Tuning a nanobody against an archaeal DUF3368 protein

The starting design is a 122-residue nanobody that rests its three CDR loops and part of its framework against helices and loops of a DUF3368 domain-containing protein from a Candidatus Woesearchaeota archaeon. Every structure and every effect on binding described here is computed, not measured.

Target sequence: MAKVVVVNSSPIIAFGKIGRLEILSKLFSNIHISEQVYKEIIFKPNYAETIAVKKAVEEDNWVKVHKSREVTNLLGVGESSSLGLALKLKQPLIIDDKKAVFIANTLGIECHGTLYVILLALKKKIIMNKKEAIDVVNHLISNKLYLSSDVLSEFYAMLEKIKV

Starting nanobody: QVQLVESGGGLVQAGASLRLSCAASGSTVNFRLSVMGWYRQAPGKQRELVAAINSGGGITNYADSVKGRFTISRDRAKNMVYLQMNSLKPEDTAVYYCNFLWRVDNDLLSSWGQGTQVTVSS

The predicted pose of the binder on its target:
């Protein structure tokens, strides 16, 4: 995974909700989000994830906000602008939307979901062991990150293959 | 540059089958980096994905509401995409559009067909 990534709203909100945005900052030198994604996040100002992301953008400067074109009307505004930003910056995309992932993969745009970030964090010793990785996933689910059975099955299969 | 013509729509009773066809023609496009698909729009609703297929034809994506009932397929030699729709329900009533999405350098381009009406009566 490159040190620079574009992130859609769902993954950054998910880590924000569980108080684990540092996983992203420790894995990647810079996080890039579209202006449309940022507007989506800050629209509801009283949530913990909103406060955390605003701090990362406005005070700590490790999340960068960009103007981005919505490159297709086949996806939601956040997904389309995130895809557009990944194309513009020539960087990988972190995104969970199943339709967006299908489009990105087919069009040669490197992309991964939120659970891949957890696997990478385990490999980089940011998450220390498989039990902690599972606990983080469970925390994400209890804070309403939707994960299909296919996505969860793939995560556990890949988790098993990682050496301690 | 890419023109799409849908066919195969019509009026059928619930439980029936229909097969939609989409013929793609036009000047050179990068078929290696393309997605073809079927989208639908019911009255008063936004256009939504039904099924999509990658350039190679081996990887598909389906809306949850049509999984197990609809099958997308592609004939690359004829530049055709098909949607086999089985066990049709009144909720499947919509105008069905073919879409061709492709990448040029760092930009995405798309073309839409004119649409074909599918009406499923109870």
């Amino acid at each position: 995974m490159a040190k620079v990534v574009v992130v859609n709203s769902s993954p950054i909100i998910a880590f924000g909700k569980i108080g684990r945005l540092e996983i992203l900052s420790k894995l990647f030198s810079n996080i890039h989000i579209s202006e449309q994604v940022y507007k989506e996040i800050i629209f509801k100002p009283n949530y913990a994830e909103t406060i955390a992301v605003k701090k990362a953008v406005e005070e700590d400067n490790w999340v960068k906000v960009h103007k981005s074109r919505e490159v297709t009307n086949l996806l939601g505004v956040g997904e389309s602008s995130s895809l557009g930003l990944a194309l513009k910056l020539k960087q990988p995309l972190i995104i969970d939307d199943k339709k967006a992932v299908f489009i990105a993969n087919t069009l040669g745009i490197e992309c991964h979901g939120t659970l891949y970030v957890i696997l990478l964090a385990l490999k980089k010793k940011i998450i220390m062991n498989k039990k902690e990785a599972i606990d983080v996933v469970n925390h994400l689910i209890s804070n309403k990150l939707y994960l299909s059975s296919d996505v969860l099955s793939e995560f556990y299969a890949m988790l098993e293959k990682i050496k301690v | 540059q890419v023109q799409l013509v849908e066919s195969g729509g019509g009026l059928v009773q619930a439980g029936a089958s229909l097969r939609l066809s989409c013929a793609a023609s036009g000047s050179t496009v990068n078929f290696r980096l393309s997605v073809m698909g079927w989208y639908r729009q019911a009255p008063g609703k936004q256009r939504e994905l039904v099924a999509a297929i990658n350039s190679g034809g081996g990887i598909t994506n389906y809306a949850d509401s049509v999984k197990g009932r609809f099958t997308i397929s592609r004939d690359r030699a004829k530049n055709m995409v098909y949607l086999q729709m089985n066990s049709l329900k009144p909720e499947d009533t919509a105008v069905y559009y073919c879409n061709f999405l492709w990448r040029v350098d760092n930009d995405l381009l798309s073309s839409w067909g004119q649409g074909t009406q599918v009406t499923v009566s109870s």

Numbering runs sequentially along each chain, not by an antibody scheme. The target's L107 is surrounded by the nanobody's L33, V35, L101, R103 and L108, while CDR2 covers the target's F102. The nanobody's R103 also hydrogen-bonds to the target backbone, and its D107 forms a salt bridge with target R69. Each round mutates the parent sequence, meaning the best nanobody so far.

Round 1 is N54Y/L108M. N54 in CDR2 lies against target F102 and T106, and L108 in CDR3 against target V71, L87 and L107. Upon mutation, the complex is predicted to form less readily. M108 keeps the leucine's partners and adds target T72 and a backbone hydrogen bond to R69, but Y54 loses target T106 and the nanobody's L33 slips off target L107. The losses may outweigh the gains.

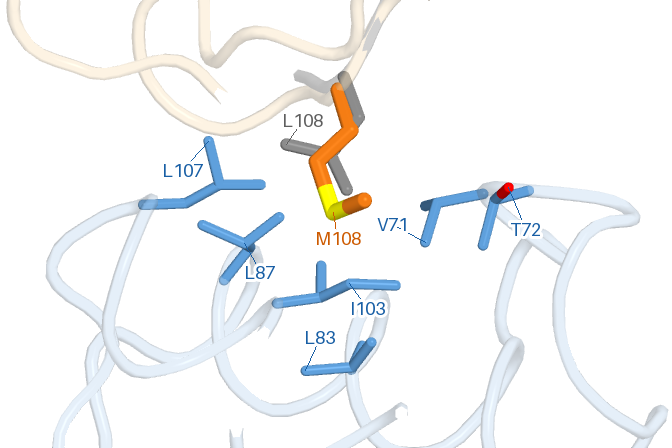
L108M beside target V71, L87 and L107, with the old side chain gray, the new one orange and target residues blue. The close-ups each come from a single predicted structure, whose polar contacts are dashed; the discussion ignores those that don't recur across predictions.

Round 2 makes S34E in CDR1, where the serine only grazes target T106 and L107. If tested, it should come out far behind the parent sequence. No reliable binding arrangement emerges, perhaps because a longer, charged side chain is costly beside such a nonpolar patch.

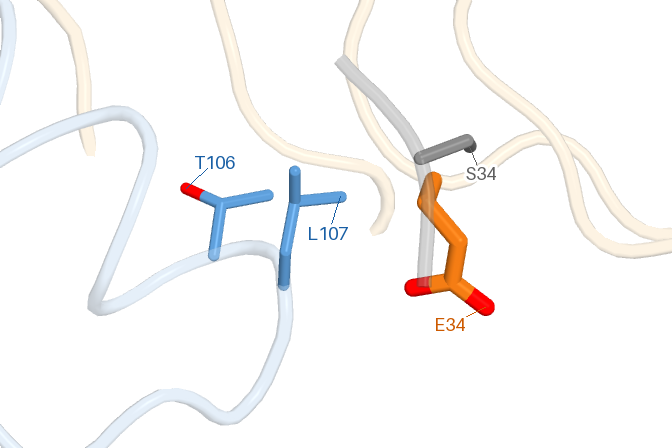
S34E laid onto the earlier design's pose, near target T106 and L107.

Round 3 tries L33I/S55G. L33 touches target L107, and S55 in CDR2 brushes target T106. Note that this pair is expected to weaken the complex. Both new residues keep the same partners, so the contacts do not explain the drop.

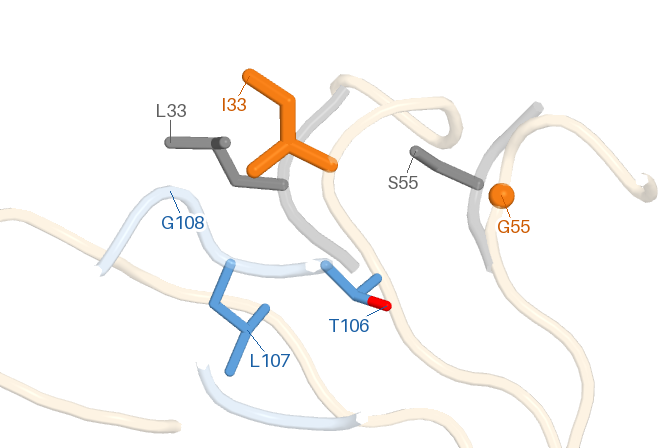
L33I and S55G with target T106, L107 and G108.

Round 4 is V35S/L108V. V35 in CDR1 meets target F102, T106 and L107, while L108 reaches target V71, L87 and L107. Seemingly, the variant's predicted affinity is lower than the parent's. The nanobody sits differently, with S35 just skimming target L107 and V108 finding no lasting partner. Shrinking both side chains probably removes nonpolar bulk that holds the original fit.

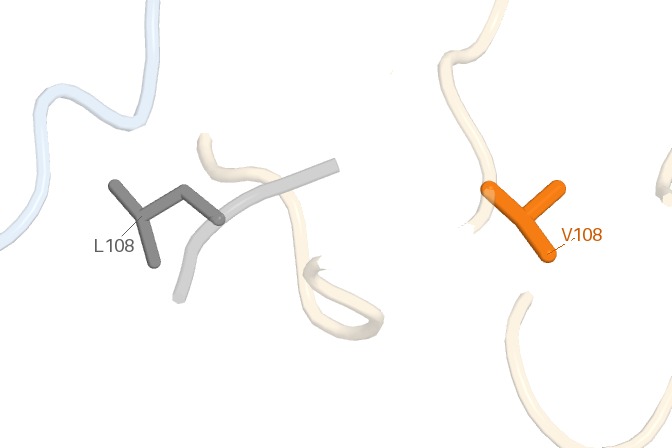
L108V, with the old binder laid onto the new pose and no target residue close enough to draw.

Round 5 makes L101F in CDR3, where the leucine leans on target L107. Upon this change, the modelled complex forms far less readily. The nanobody cannot be placed with confidence, which suggests that a rigid aromatic ring does not fit the leucine's space.

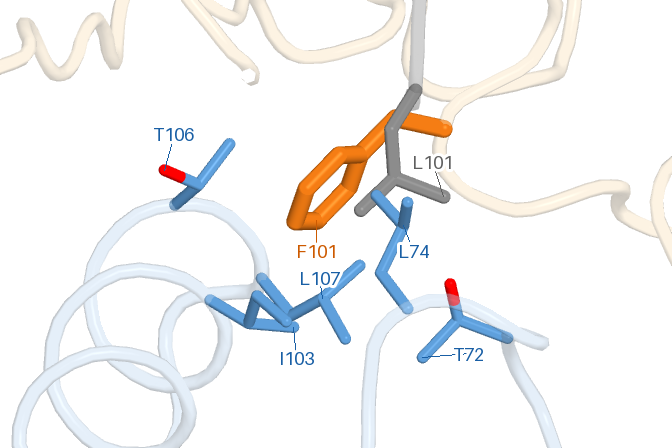
L101F among target T72, L74, I103, T106 and L107.

Round 6 tries R32M/L101F, pairing that same swap beside target L107 with a change to CDR1's R32, which hardly reaches target T106. If tested, this variant should trail the parent sequence by a wide margin. Its placement is again uncertain. L101F alone does as much, and R32M evidently offers no rescue.

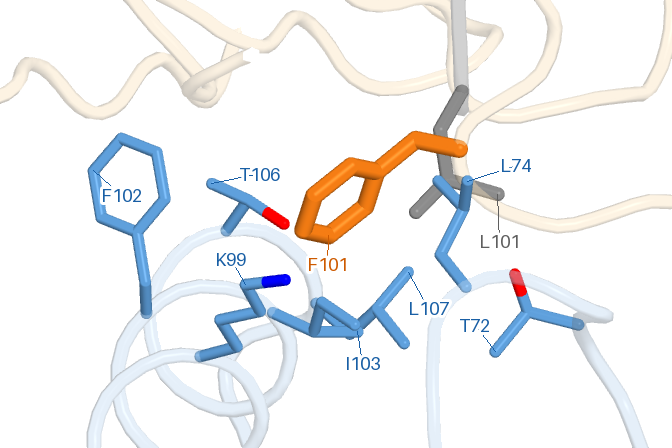
L101F in the double mutant, with target residues including L74, F102, I103 and L107.

Round 7 makes R32K, at the same marginal contact with target T106. This mutation is expected to leave the complex about as strong as before. The lysine keeps the positive charge and has no persistent target partner, consistent with a peripheral position.

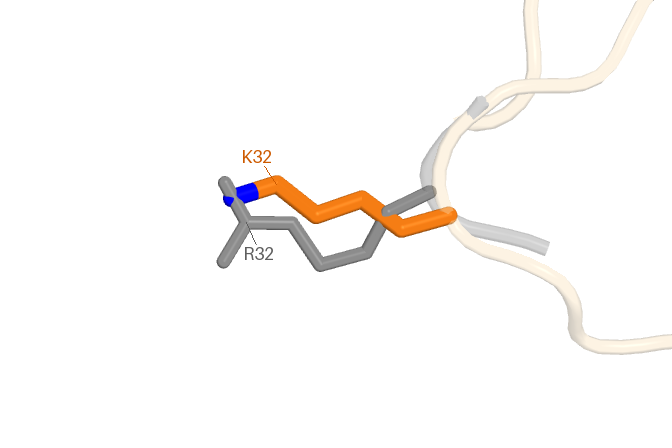
R32K, with no target residue near enough to draw.

Round 8 is N61V in CDR2, where the asparagine rests on target F102. The variant's computed affinity seems about the same as the parent's. Valine rests on the same ring, so the amide is probably dispensable. Neither this mutation nor R32K is carried forward.

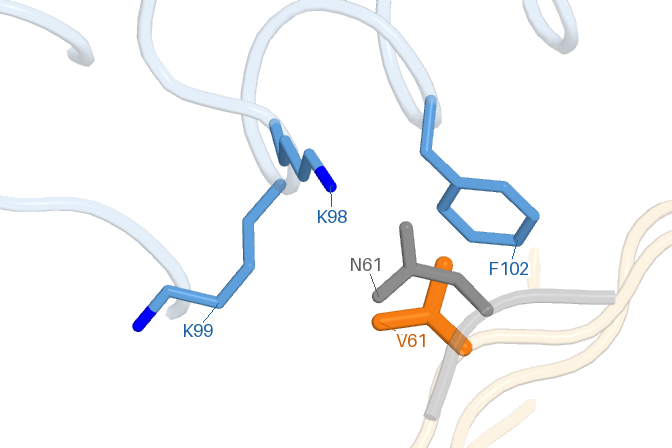
N61V beside target K98, K99 and F102.

Round 9 makes N54W, replacing the asparagine that contacts target F102 and T106. Upon this swap, the complex is predicted to form less readily, and no dependable pose is found. Together with the tyrosine variant in round 1, this hints that position 54 has little room for large rings.

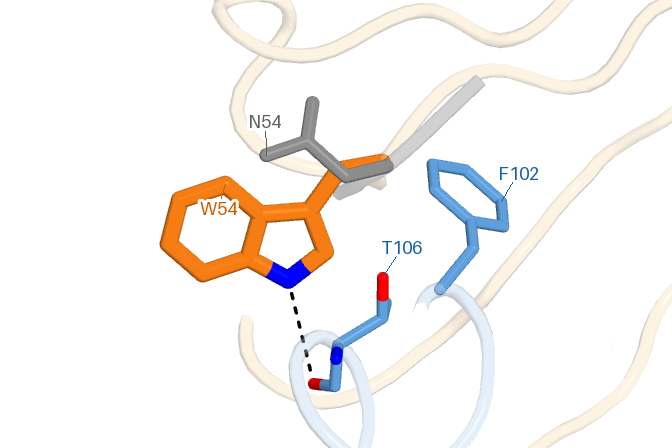
N54W next to target F102 and T106.

Round 10 tries I59R/S110E. I59 in CDR2 sits on target F102, while S110 in CDR3 has no regular contact. If tested, the pair should come out ahead of the parent sequence. R59 now only brushes F102, but E110 lies against target T72 and hydrogen-bonds to it and to the backbone of target N73. Nearby, the nanobody's L101 gains target T72, its N106 gains target K90, and its L108 makes a backbone hydrogen bond to target R69. Glutamate's reach plausibly secures CDR3 along this loop, though neither mutation is tried alone. Both join the parent sequence.

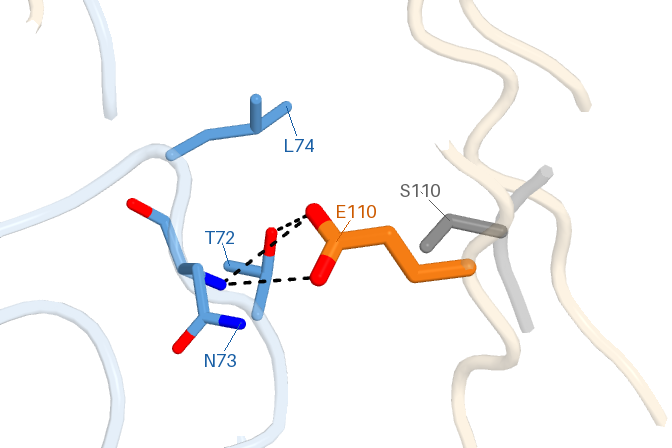
S110E with target T72, N73 and L74.

Round 11 is N61D/L108R. N61 touches target F102, and L108 nestles among target V71, L83, L87 and L107 while its backbone bonds to target R69. Note that these mutations are expected to weaken the complex greatly. No trustworthy pose results. Burying arginine in a hydrophobic pocket is a likely cause, although aspartate against an aromatic ring may also cost something.

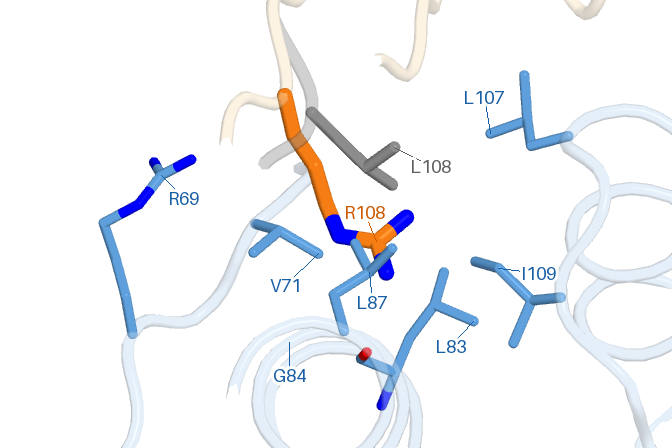
L108R laid onto the earlier design's pose, among target residues including V71, L83, L87 and L107.

Round 12 makes L101I/R103K. L101 now touches target T72, L74, I103 and L107. R103 lies along target L87 and L107 and hydrogen-bonds to the target backbone at L107 and G108. Seemingly, the variant's modelled affinity is far lower than the parent's. I101 keeps only target L74, K103 keeps only target L87, and the nanobody's L33 and V35 both lose target L107. Conservative swaps can still alter geometry: isoleucine branches closer to the backbone, and lysine lacks arginine's broad array of hydrogen-bond donors. Either may loosen the cluster.

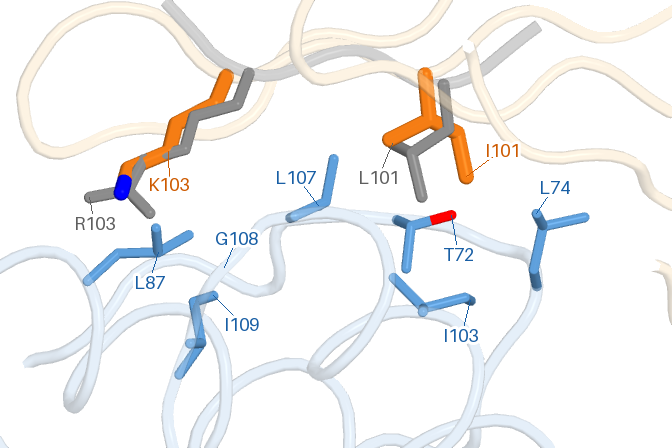
L101I and R103K with target residues including L74, L87, L107 and G108.

Round 13 tries L33Y/R59W. L33 contacts target L107, and R59 grazes target F102. Upon adding these two rings, the complex is predicted to form less readily. Y33 still meets L107 and W59 settles on F102, but the nanobody's V35 loses target L107. The bulkier residues may nudge CDR1 out of its close fit.

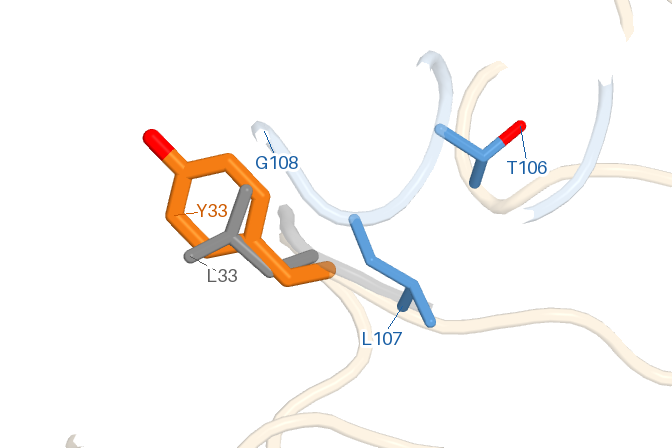
L33Y beside target T106, L107 and G108.

Round 14 is D107E/L109Y, both in CDR3. D107 forms the salt bridge with target R69, and L109 has no consistent partner. If tested, this variant should outperform the parent sequence. E107 keeps the bridge and Y109 stays unengaged, while the nanobody's L101 and L108 lose target I103 and L83, respectively. These contacts do not account for the gain. Both mutations are carried forward.

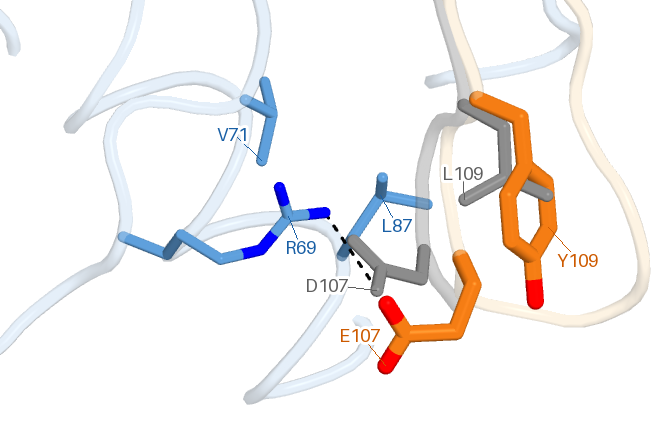
D107E and L109Y with target R69, V71 and L87.

Round 15 makes F31S in CDR1, where the phenylalanine has no stable contact with the target. This mutation is expected to strengthen the complex. S31 has none either, but elsewhere the nanobody's Y39 gains a hydrogen bond to target N73, its E110 closes on that same residue and its L49 meets target L74, while its V35 leaves target F102. The effect is presumably indirect, perhaps a small shift toward the target loop. S31 enters the parent sequence.

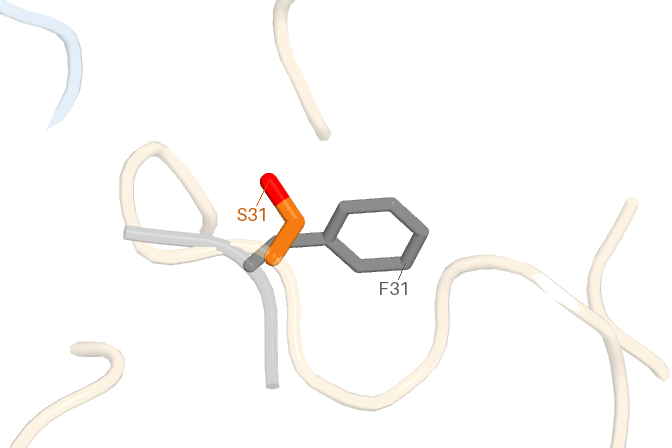
F31S, with no target residue within drawing distance.

Round 16 tries R59E/E107D. R59 skims target F102, and E107 pairs with target R69. The variant's predicted affinity appears lower than the parent's. E59 remains marginal, D107 makes no salt bridge, and the nanobody's Y39 lets go of target N73. Its V35 trades target I103 for F102, and its L101 and W112 pick up target L74. The lost polar contacts may be responsible, but aspartate makes the bridge in the starting design, so its shorter reach cannot be the whole story.

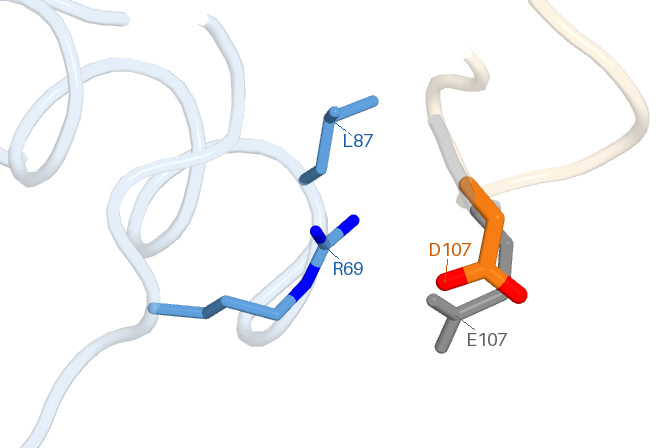
E107D near target R69 and L87.

Round 17 is I53W/L101P. I53 in CDR2 makes glancing contact with target F102, and L101 touches target T72 and L107. Upon mutation, the computed complex forms far less readily, with no convincing pose. Proline may distort the CDR3 backbone and tryptophan may crowd CDR2, but their effects cannot be separated.

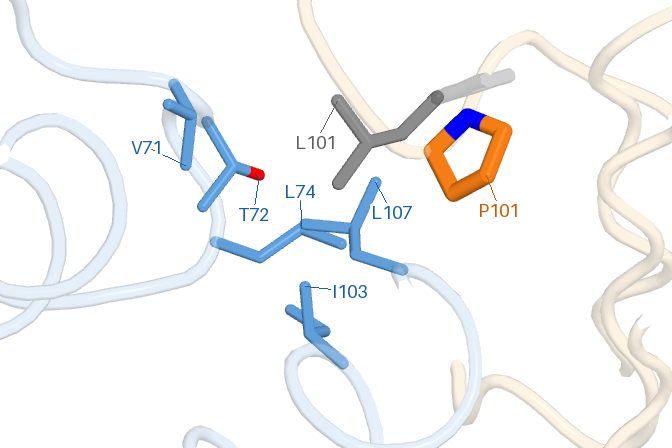
L101P among target V71, T72, L74, I103 and L107.

The best design overall comes from round 15. It carries F31S/I59R/D107E/L109Y/S110E, has a confidently modelled interface and is predicted to bind far better than the starting nanobody.

Final sequence: QVQLVESGGGLVQAGASLRLSCAASGSTVNSRLSVMGWYRQAPGKQRELVAAINSGGGRTNYADSVKGRFTISRDRAKNMVYLQMNSLKPEDTAVYYCNFLWRVDNELYESWGQGTQVTVSS

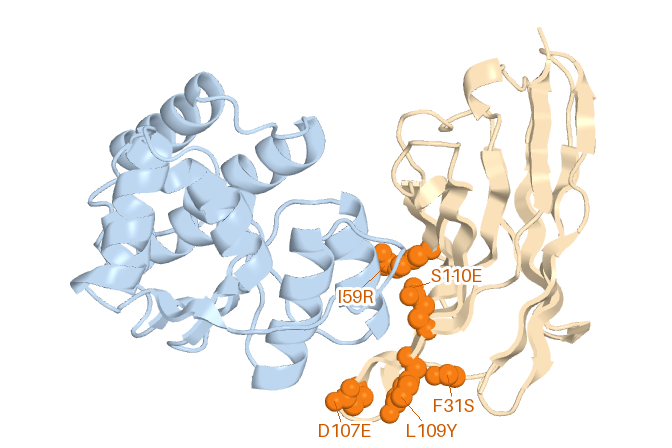
The whole final complex, with the target pale blue, the nanobody pale orange and side chains that differ from the start as orange spheres.

The predictions favor a binder that encloses target L107 and its hydrophobic neighbors with aliphatic side chains: leucines at 33, 101 and 108 and valine at 35. They also favor arginine at 103 to hydrogen-bond with the target backbone, and modestly sized residues at 54 and 61, facing target T106 and F102.

Along the target's loop, the preference turns polar. Glutamate at binder position 107 pairs with target R69, glutamate at 110 bonds to target T72 and N73, and the framework's Y39 and R47 also bond to N73. Away from direct contact, serine is preferred to phenylalanine at 31. The changes to avoid are a large ring at 54 or 101 and glutamate at 34. On the less certain evidence of paired mutations, the predictions also discourage arginine at 108, proline at 101, and shrinking or reshaping the side chains around target L107.